Designing a minibinder against a DUF6451 domain-containing protein

The target is the DUF6451 domain-containing protein from Schistosoma margrebowiei.

Target sequence: MENVESFTYLGSIIDEQGGSDADVKARIGKASTAFLQLKNIWNSKQLSTNIKVRIFNTNVKAVLLYRAETWRTTTTTIKKVQVFINSCLRKILNIHWPDTISNSLLWERTNQLPAEEEIRKRR

Starting design, a 65-residue minibinder: MSREEAEIRARKRERAEAEWQKYTQDLINLTKRSPSGGKSSYDEREIERYVDKAEKYAELARLFQ

A model of the two together, with the target as the first chain:
């Protein structure tokens, strides 16, 4: 049985000030760990996709993007955030190579906006 | 904004962030419990309650930043 880790991810990110490229990349790493901690949710056959997406939005994505409007970072780094989010959403939808869908369809099915637009809306 | 108003806003934000973290931690802990009695250790209604709370406090934290 795996040890239960305390969830310190949120506290770590809340304490950070606005991010450089390195800070944003570190956030992606922490968000990846948090996503893995919830793997039983993503793999559940009892939970609807709607609930899984809500959990992702609140417990992974919102923490990842917390105060993202203050970031001083490049478009390339924002694209890396988008790639991470898309990877998570595909896992939630149980979509694996070679069965892929476009980013546009992925976002439509999960009621998501592109990460750049999400950050812009946070002004 | 006066200094007093800023301090009240910060206190409200810190409380909201703490509640957000609490319900996120509760959700994670819930999902790591072993199944018992041939059933999953959680169901959608229990999960949804924690999600509702986490969503509420995450939104409040954002509003008071």

The structures described here are models, and every reported effect on binding comes from a computed interface score, not from an experiment.

The first variant carries four substitutions: Trp20 to Lys, Thr31 to Ser, Lys32 to Asn and Asp52 to Arg. In the starting design, which is the first reference, Trp20 lies on the target's Leu10, Ala62, Val63 and Tyr66, and its side chain hydrogen-bonds to the backbone of Thr58. Thr31 packs on Ile41 and bonds to Asn40 through its own backbone, Lys32 sits loosely near Asn40, and Asp52 forms a salt bridge with Arg54. Predicted binding is essentially unchanged, so the reference stays. Lys20 keeps the Thr58 bond but loses the packing, Asn32 gains a hydrogen bond to Asn40, and Arg52 now sits near a like charge. Gains and losses probably offset each other.

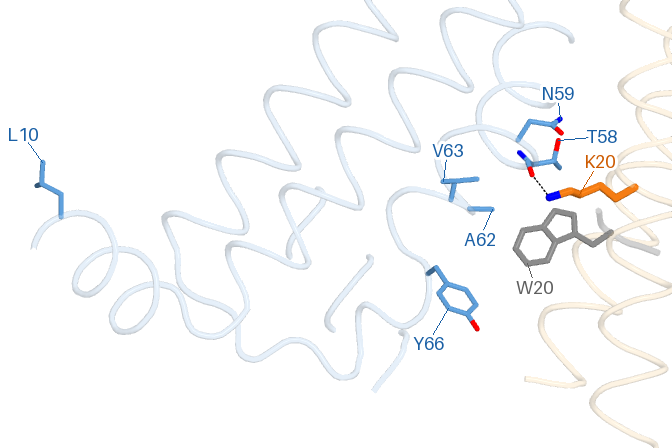
Close-up of Trp20 to Lys, with the old side chain gray, the new one orange and the target's residues, including Leu10, Thr58, Ala62 and Tyr66, in blue. Dashes in these pictures mark polar contacts in a single prediction; the text counts only contacts that most of the models share.

The second variant combines Thr24 to Ser with Arg62 to Tyr. Thr24 packs on the target's Phe7 and Asn59 and hydrogen-bonds to Asn59, while Arg62, near the end of helix 2, makes only loose contact with Arg122. The pair is predicted to improve binding, and this variant becomes the reference. Ser24 holds Asn59 through both side chain and backbone, and Tyr62 packs on Arg122. A likely contribution is that tyrosine removes a positive charge from beside the target's arginine, though the two substitutions are not separated.

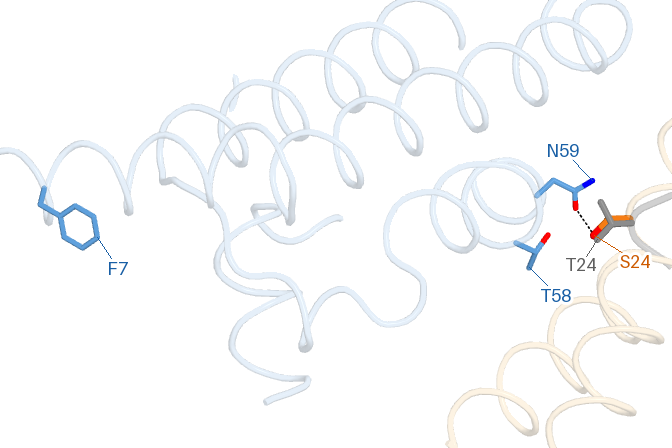
Close-up of Thr24 to Ser, with the target's Phe7, Thr58 and Asn59.

The next variant changes Ser41 to Val, Glu44 to Arg, Ala54 to Val and Glu55 to Tyr. Ser41 touches Gln46 of the target and hydrogen-bonds to it. Glu44 packs on Leu47 and Ile51 and bonds to Ser48, Ala54 lies loosely by Thr58, and Glu55 packs on Thr58 and pairs with Arg54. The model expects this set to hurt binding badly, and the reference is kept. No reliable placement emerges, so there are no new contacts to read. One plausible factor is that Tyr55 cannot replace the negative charge facing Arg54.

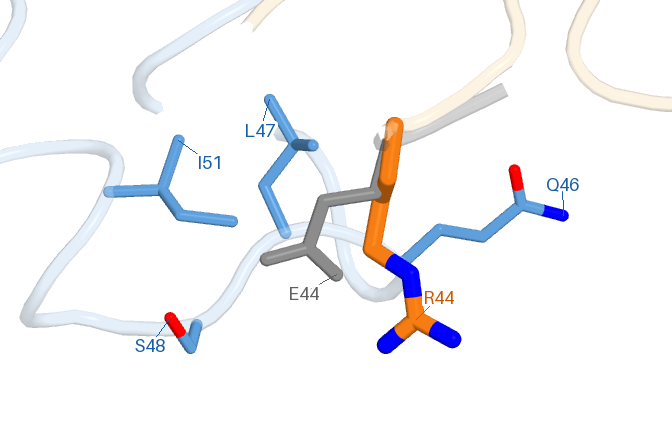
Close-up of Glu44 to Arg, with the target's Gln46, Leu47, Ser48 and Ile51.

Now Glu17 becomes Gln, Leu27 becomes Val, Asp52 becomes Glu and Glu55 becomes Asp. Glu17 packs on the target's Tyr66, hydrogen-bonds to it and forms a salt bridge with Arg67. Leu27 packs on Ile55, and Asp52 and Glu55 both pair with Arg54. This variant is much less likely to bind, by the model, and the reference does not move. Its position on the target is too uncertain to interpret. Gln17, being neutral, cannot keep the salt bridge with Arg67, which may be part of the loss.

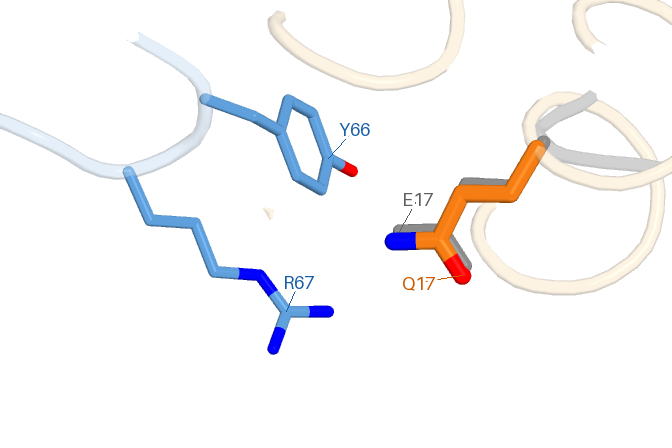
Close-up of Glu17 to Gln, the variant laid onto the earlier design's pose, with the target's Tyr66 and Arg67.

Another variant repeats Glu17 to Gln and adds Ile47 to Leu, Ala54 to Ser and Glu55 to Met. Binder residue Ile47 packs on the target's Ile55; the other three start from the contacts already described. Predicted binding is far weaker, and the same reference carries forward. Again the model gives no dependable arrangement. Gln17 and Met55 each remove a negative charge from beside a target arginine, a reasonable but unproven explanation, since neither is tested alone.

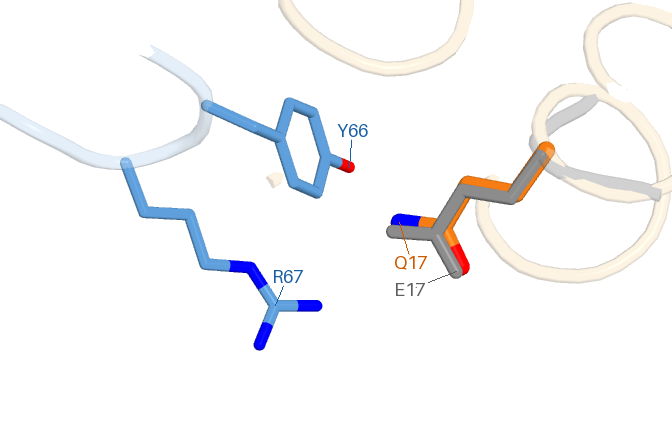
Close-up of Glu17 to Gln in this second combination, the variant laid onto the earlier design's pose, with the target's Tyr66 and Arg67.

The following variant has Tyr42 to Asn, Glu44 to Val, Glu55 to Asp and Gln65 to Met. In the reference, Tyr42 packs on the target's Asn40 and Leu47, and Gln65, close to the C-terminus, hydrogen-bonds to Glu69. Glu44 and Glu55 are placed as before. Together the substitutions are predicted to impair binding, plainly though not drastically, and they are not adopted. Asn42 has no lasting contact, Val44 touches only Leu47, and Met65 scarcely meets Glu69. Asp55 keeps the Arg54 salt bridge but loses the packing on Thr58. Valine's inability to hydrogen-bond to Ser48 may contribute.

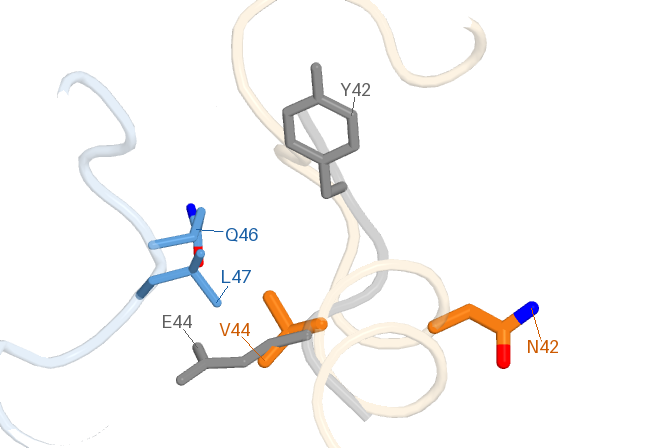
Close-up of Glu44 to Val and Tyr42 to Asn, the old binder laid onto the new pose, with the target's Gln46 and Leu47.

Here the substitutions are Leu27 to Gln, Asp52 to Glu, Glu55 to Ala and Gln65 to Ile. They affect the packing on Ile55, both acidic partners of Arg54 and the hydrogen bond to Glu69. A large predicted loss follows, leaving the reference in place. The modelled complex is not settled enough to give contacts. Gln27 would set a polar side chain against the target's greasy Ile55, a poor match that could account for some of the damage.

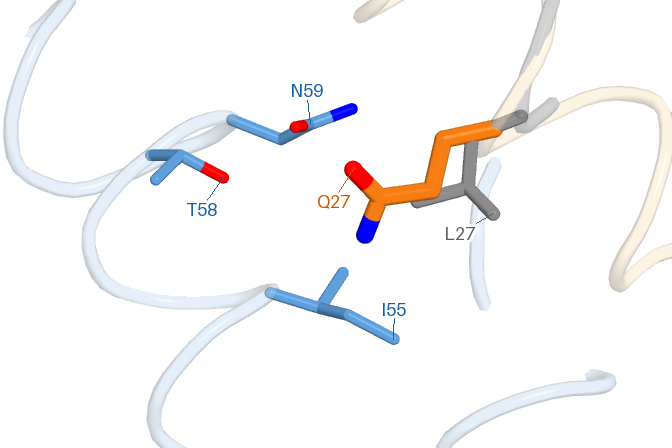
Close-up of Leu27 to Gln, with the target's Ile55, Thr58 and Asn59.

Next come Thr31 to Ser, Tyr42 to Val, Glu44 to Asn and Gln65 to Leu. Thr31 holds Asn40 through its backbone and packs on Ile41, Tyr42 covers Asn40 and Leu47, Glu44 reaches Leu47, Ser48 and Ile51, and Gln65 bonds to Glu69. By the model this variant is more likely to bind, and it replaces the reference. Ser31 keeps both of threonine's contacts, while Val42 makes none that last. Asn44 packs on Gln46 and Leu47, and its side chain hydrogen-bonds to the backbone of Gln46. Leu65 packs on Arg122. The binder also shifts on the target, so no one substitution can be credited; a neutral amide at 44 does suit an exposed backbone group.

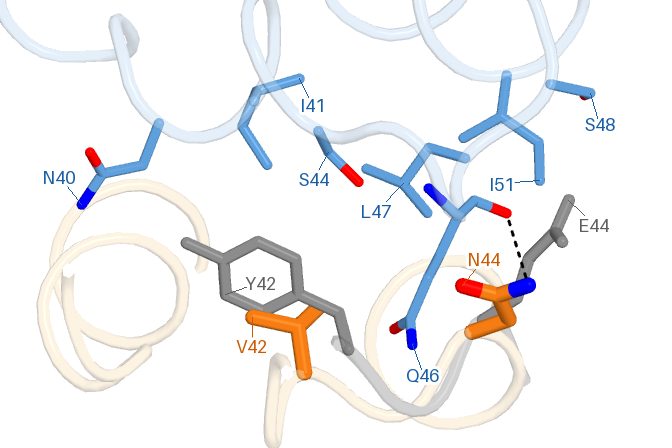
Close-up of Glu44 to Asn and Tyr42 to Val, with the target's Asn40, Gln46, Leu47, Ser48 and Ile51 among the residues drawn.

On this new reference, Leu27 is changed to Tyr, Ser40 to Asp, Glu48 to Asp and Phe64 to Met. Leu27 packs on the target's Ile55, Ser40 touches and hydrogen-bonds to Gln46, Glu48 packs on Ile51, and Phe64 lies on Asn57 and Thr58. The set is expected to hurt binding severely, so the reference remains. The variant has no trustworthy pose. Tyr27 may simply be too bulky for the space leucine fills, though the other three substitutions could matter as much.

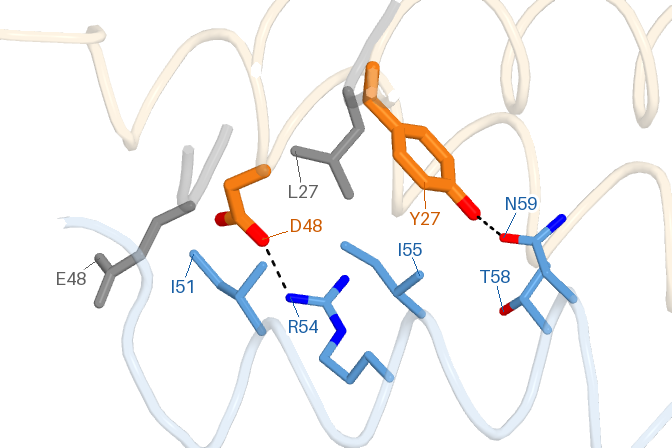
Close-up of Leu27 to Tyr and Glu48 to Asp, with the target's Ile51, Arg54, Ile55, Thr58 and Asn59.

Glu17 to Asp, Ser40 to Asp, Asp52 to Glu and Phe64 to Val form the next variant. Glu17 now contacts Tyr66 by packing and a hydrogen bond, and Asp52 still pairs with Arg54; Ser40 and Phe64 are as just described. The model sees no real difference in binding, and the reference is retained. Asp17 preserves both contacts with Tyr66, perhaps because it keeps the acidic group. Asp40 loses Gln46, Glu52 only grazes Arg54, and Val64 has slight contacts, but Arg13 gains a salt bridge with the target's Glu69.

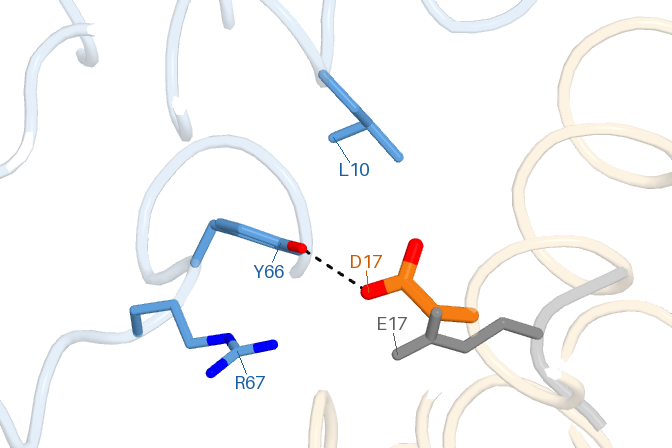
Close-up of Glu17 to Asp, with the target's Leu10, Tyr66 and Arg67.

A further variant takes Asp26 to Leu, Ile28 to Val, Phe64 to Tyr and Leu65 to Gln. Asp26 has no steady partner on the target, Ile28 packs on Gln37 and Leu38, Phe64 covers Asn57 and Thr58, and Leu65 rests on Arg122. Predicted binding comes out level, and nothing is carried forward. Leu26 is as idle as Asp26, and Val28 retains the packing, as expected of a similar greasy side chain. Tyr64 loses its contacts, whereas Gln65 packs on Arg67 and hydrogen-bonds to Glu69.

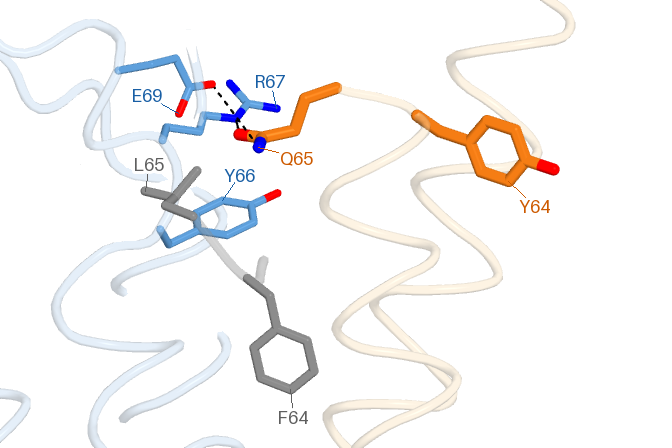
Close-up of Leu65 to Gln and Phe64 to Tyr, the old binder laid onto the new pose, with the target's Tyr66, Arg67 and Glu69.

This variant introduces Leu27 to Ile, Ile28 to Met, Glu55 to Asp and Leu63 to Gln. Leu27 and Ile28 pack as before, Glu55 packs on Arg54 and Thr58 and pairs with Arg54, and Leu63 lies on Ala62 and Tyr66. The result is a large predicted loss, and the reference holds. Yet Ile27 still packs on Ile55, Met28 adds Phe7, and Asp55 keeps its salt bridge, though not its packing. Gln63 loses its contacts and the binder shifts. These changes alone do not explain so big a drop.

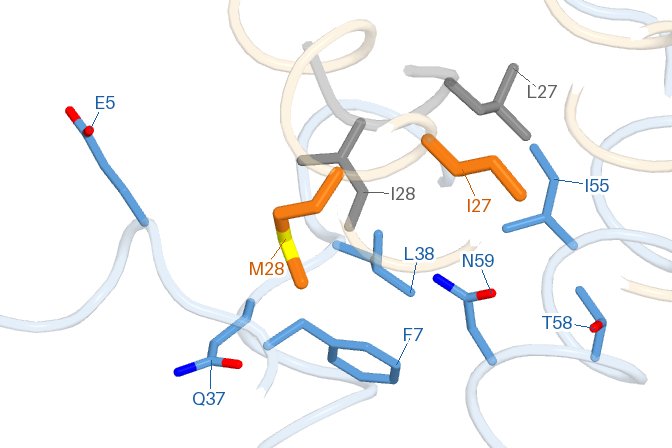
Close-up of Ile28 to Met and Leu27 to Ile, with the target's Phe7, Gln37, Leu38 and Ile55 among the residues drawn.

Glu17 to Trp, Ile28 to Ser, Ile47 to Met and Glu55 to Trp are combined next. Glu17 contacts Tyr66, Ile28 packs on Gln37 and Leu38, binder residue Ile47 now packs on the target's Leu47, and Glu55 engages Arg54 and Thr58. Binding is predicted to be much weaker, and the reference is unchanged. No contacts can be assigned with confidence. Trp55 has no charge to offer Arg54, which may be one cause among several.

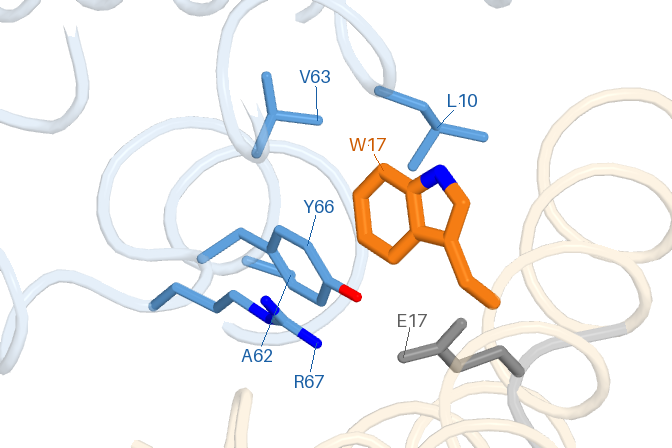
Close-up of Glu17 to Trp, with the target's Leu10, Ala62, Val63, Tyr66 and Arg67.

Only two substitutions make up the next variant, Asn44 to Lys and Glu55 to Ile. Asn44 packs on Gln46 and Leu47 and bonds to the backbone of Gln46; Glu55 packs on Arg54 and Thr58 and forms the salt bridge. The model again expects a severe loss, and the reference stands. Lys44 keeps only Leu47. Ile55 still packs on both its neighbors but cannot pair with Arg54, so the missing charge is a likely factor, even if the share due to Lys44 is unknown.

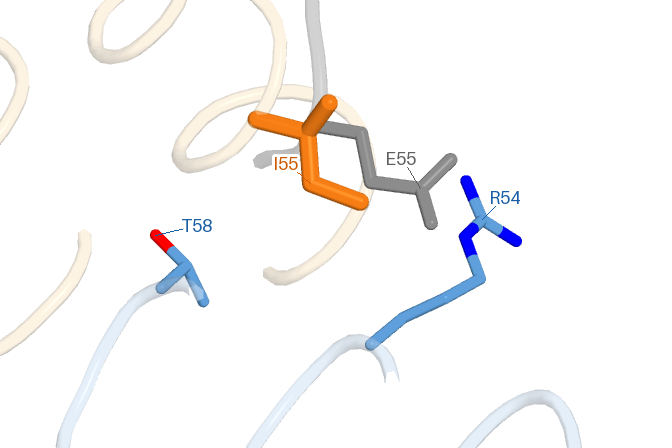
Close-up of Glu55 to Ile, with the target's Arg54 and Thr58.

Then Trp20 is changed to His, Val51 to Thr, Ala58 to Leu and Leu65 to Met. In this reference Trp20 packs on Ala62 and Val63 and bonds to the backbone of Thr58. Val51 packs on Arg54 and Ile55, Ala58 has no steady contact, and Leu65 lies on Arg122. Predicted binding is stronger, and the variant becomes the new reference. His20 packs on Phe7 and Leu10 and bonds to both the backbone and side chain of Thr58. Thr51 adds Ile51, Leu58 packs on Ala62, and Met65 moves to Tyr66 and Arg67. The pose shifts too, with Glu17 reaching Tyr9. Leucine's greater size probably lets position 58 contribute, but the gain belongs to the set.

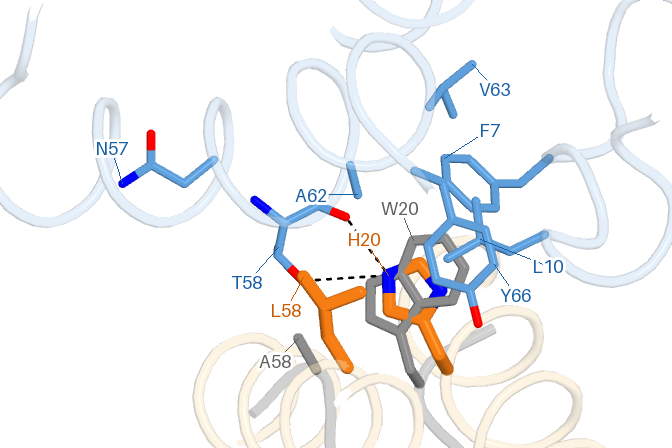
Close-up of Trp20 to His and Ala58 to Leu, with the target's Phe7, Leu10, Thr58, Ala62 and Tyr66 among the residues drawn.

The last variant has Gln25 to Asn, Ile28 to Thr, Ser41 to Ala and Tyr62 to Leu. Gln25 packs on Ser6 and bonds to the backbone of Phe7, Ile28 covers Phe7, Gln37 and Leu38, Ser41 is free of the target, and Tyr62 packs on Tyr66 and Arg122 with a hydrogen bond to the latter. Predicted binding barely moves, and the reference is not replaced. Asn25 loses its contacts, perhaps because its side chain is shorter. Thr28 keeps only Gln37, Ala41 remains idle, and Leu62 keeps Tyr66 but not Arg122.

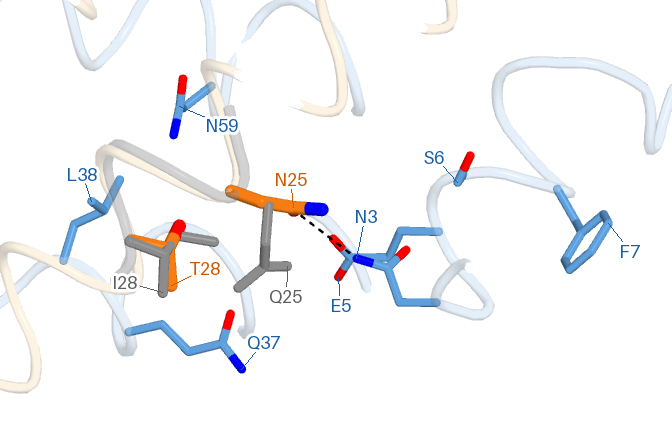
Close-up of Ile28 to Thr and Gln25 to Asn, with the target's Ser6, Phe7, Gln37 and Leu38 among the residues drawn.

The best design overall is therefore the variant with His20, Thr51, Leu58 and Met65, built on the earlier accepted substitutions. Its predicted binding is far stronger than that of the starting design, and its modelled interface is confident.

Final design: MSREEAEIRARKRERAEAEHQKYSQDLINLSKRSPSGGKSSVDNREIERYTDKAEKYLELAYLFM

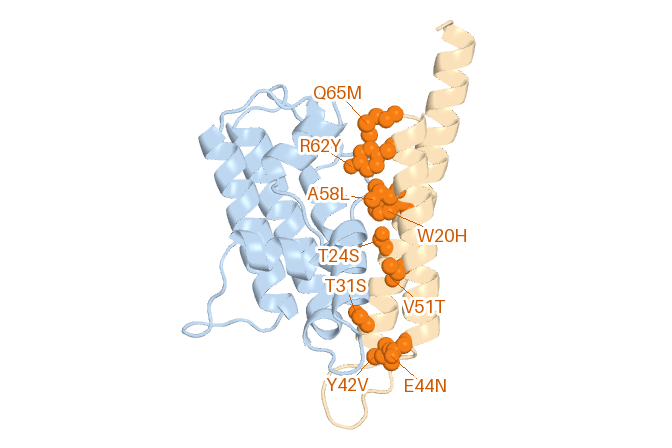
The whole final complex, with the target pale blue, the binder pale orange and the side chains that differ from the starting design shown as orange spheres.

What this target wants, as far as the predictions go, is a mostly greasy helical surface with a few well-placed polar and acidic groups. The clearest position is 55, where glutamate pairs with the target's Arg54. Every variant that replaces it is predicted to bind worse, including those with aspartate, which keeps the charge on a shorter side chain. None tests position 55 alone, but keeping Glu55 is the safest choice. An acid also suits position 17, beside Tyr66 and Arg67: aspartate is tolerated in one set, while glutamine and tryptophan appear only in sets that lose badly. Asp52 also pairs with Arg54 but seems less critical, since sets with arginine or glutamate there can come out level.

Leu27 belongs against Ile55, and all four of its replacements fall in strongly losing sets, though never alone. Position 28 favors a modest greasy side chain; valine and even threonine are tolerated in level sets. At position 20, histidine combines packing with hydrogen bonds to Thr58. Ser24 and Ser31 are small residues that hold Asn59 and Asn40, and Asn44 suits the Gln46 backbone better than the arginine, valine or lysine sets suggest for those residues. Near the C-terminal end, Leu58, Tyr62 and Met65 cover Ala62, Tyr66, Arg67 and Arg122, with some freedom at 62 and 65.

The predictions favor avoiding the loss of negative charge facing Arg54, polar or oversized side chains against Ile55, and extra positive charge beside the target's arginines. Because most substitutions were made together, these remain working rules, best checked one position at a time.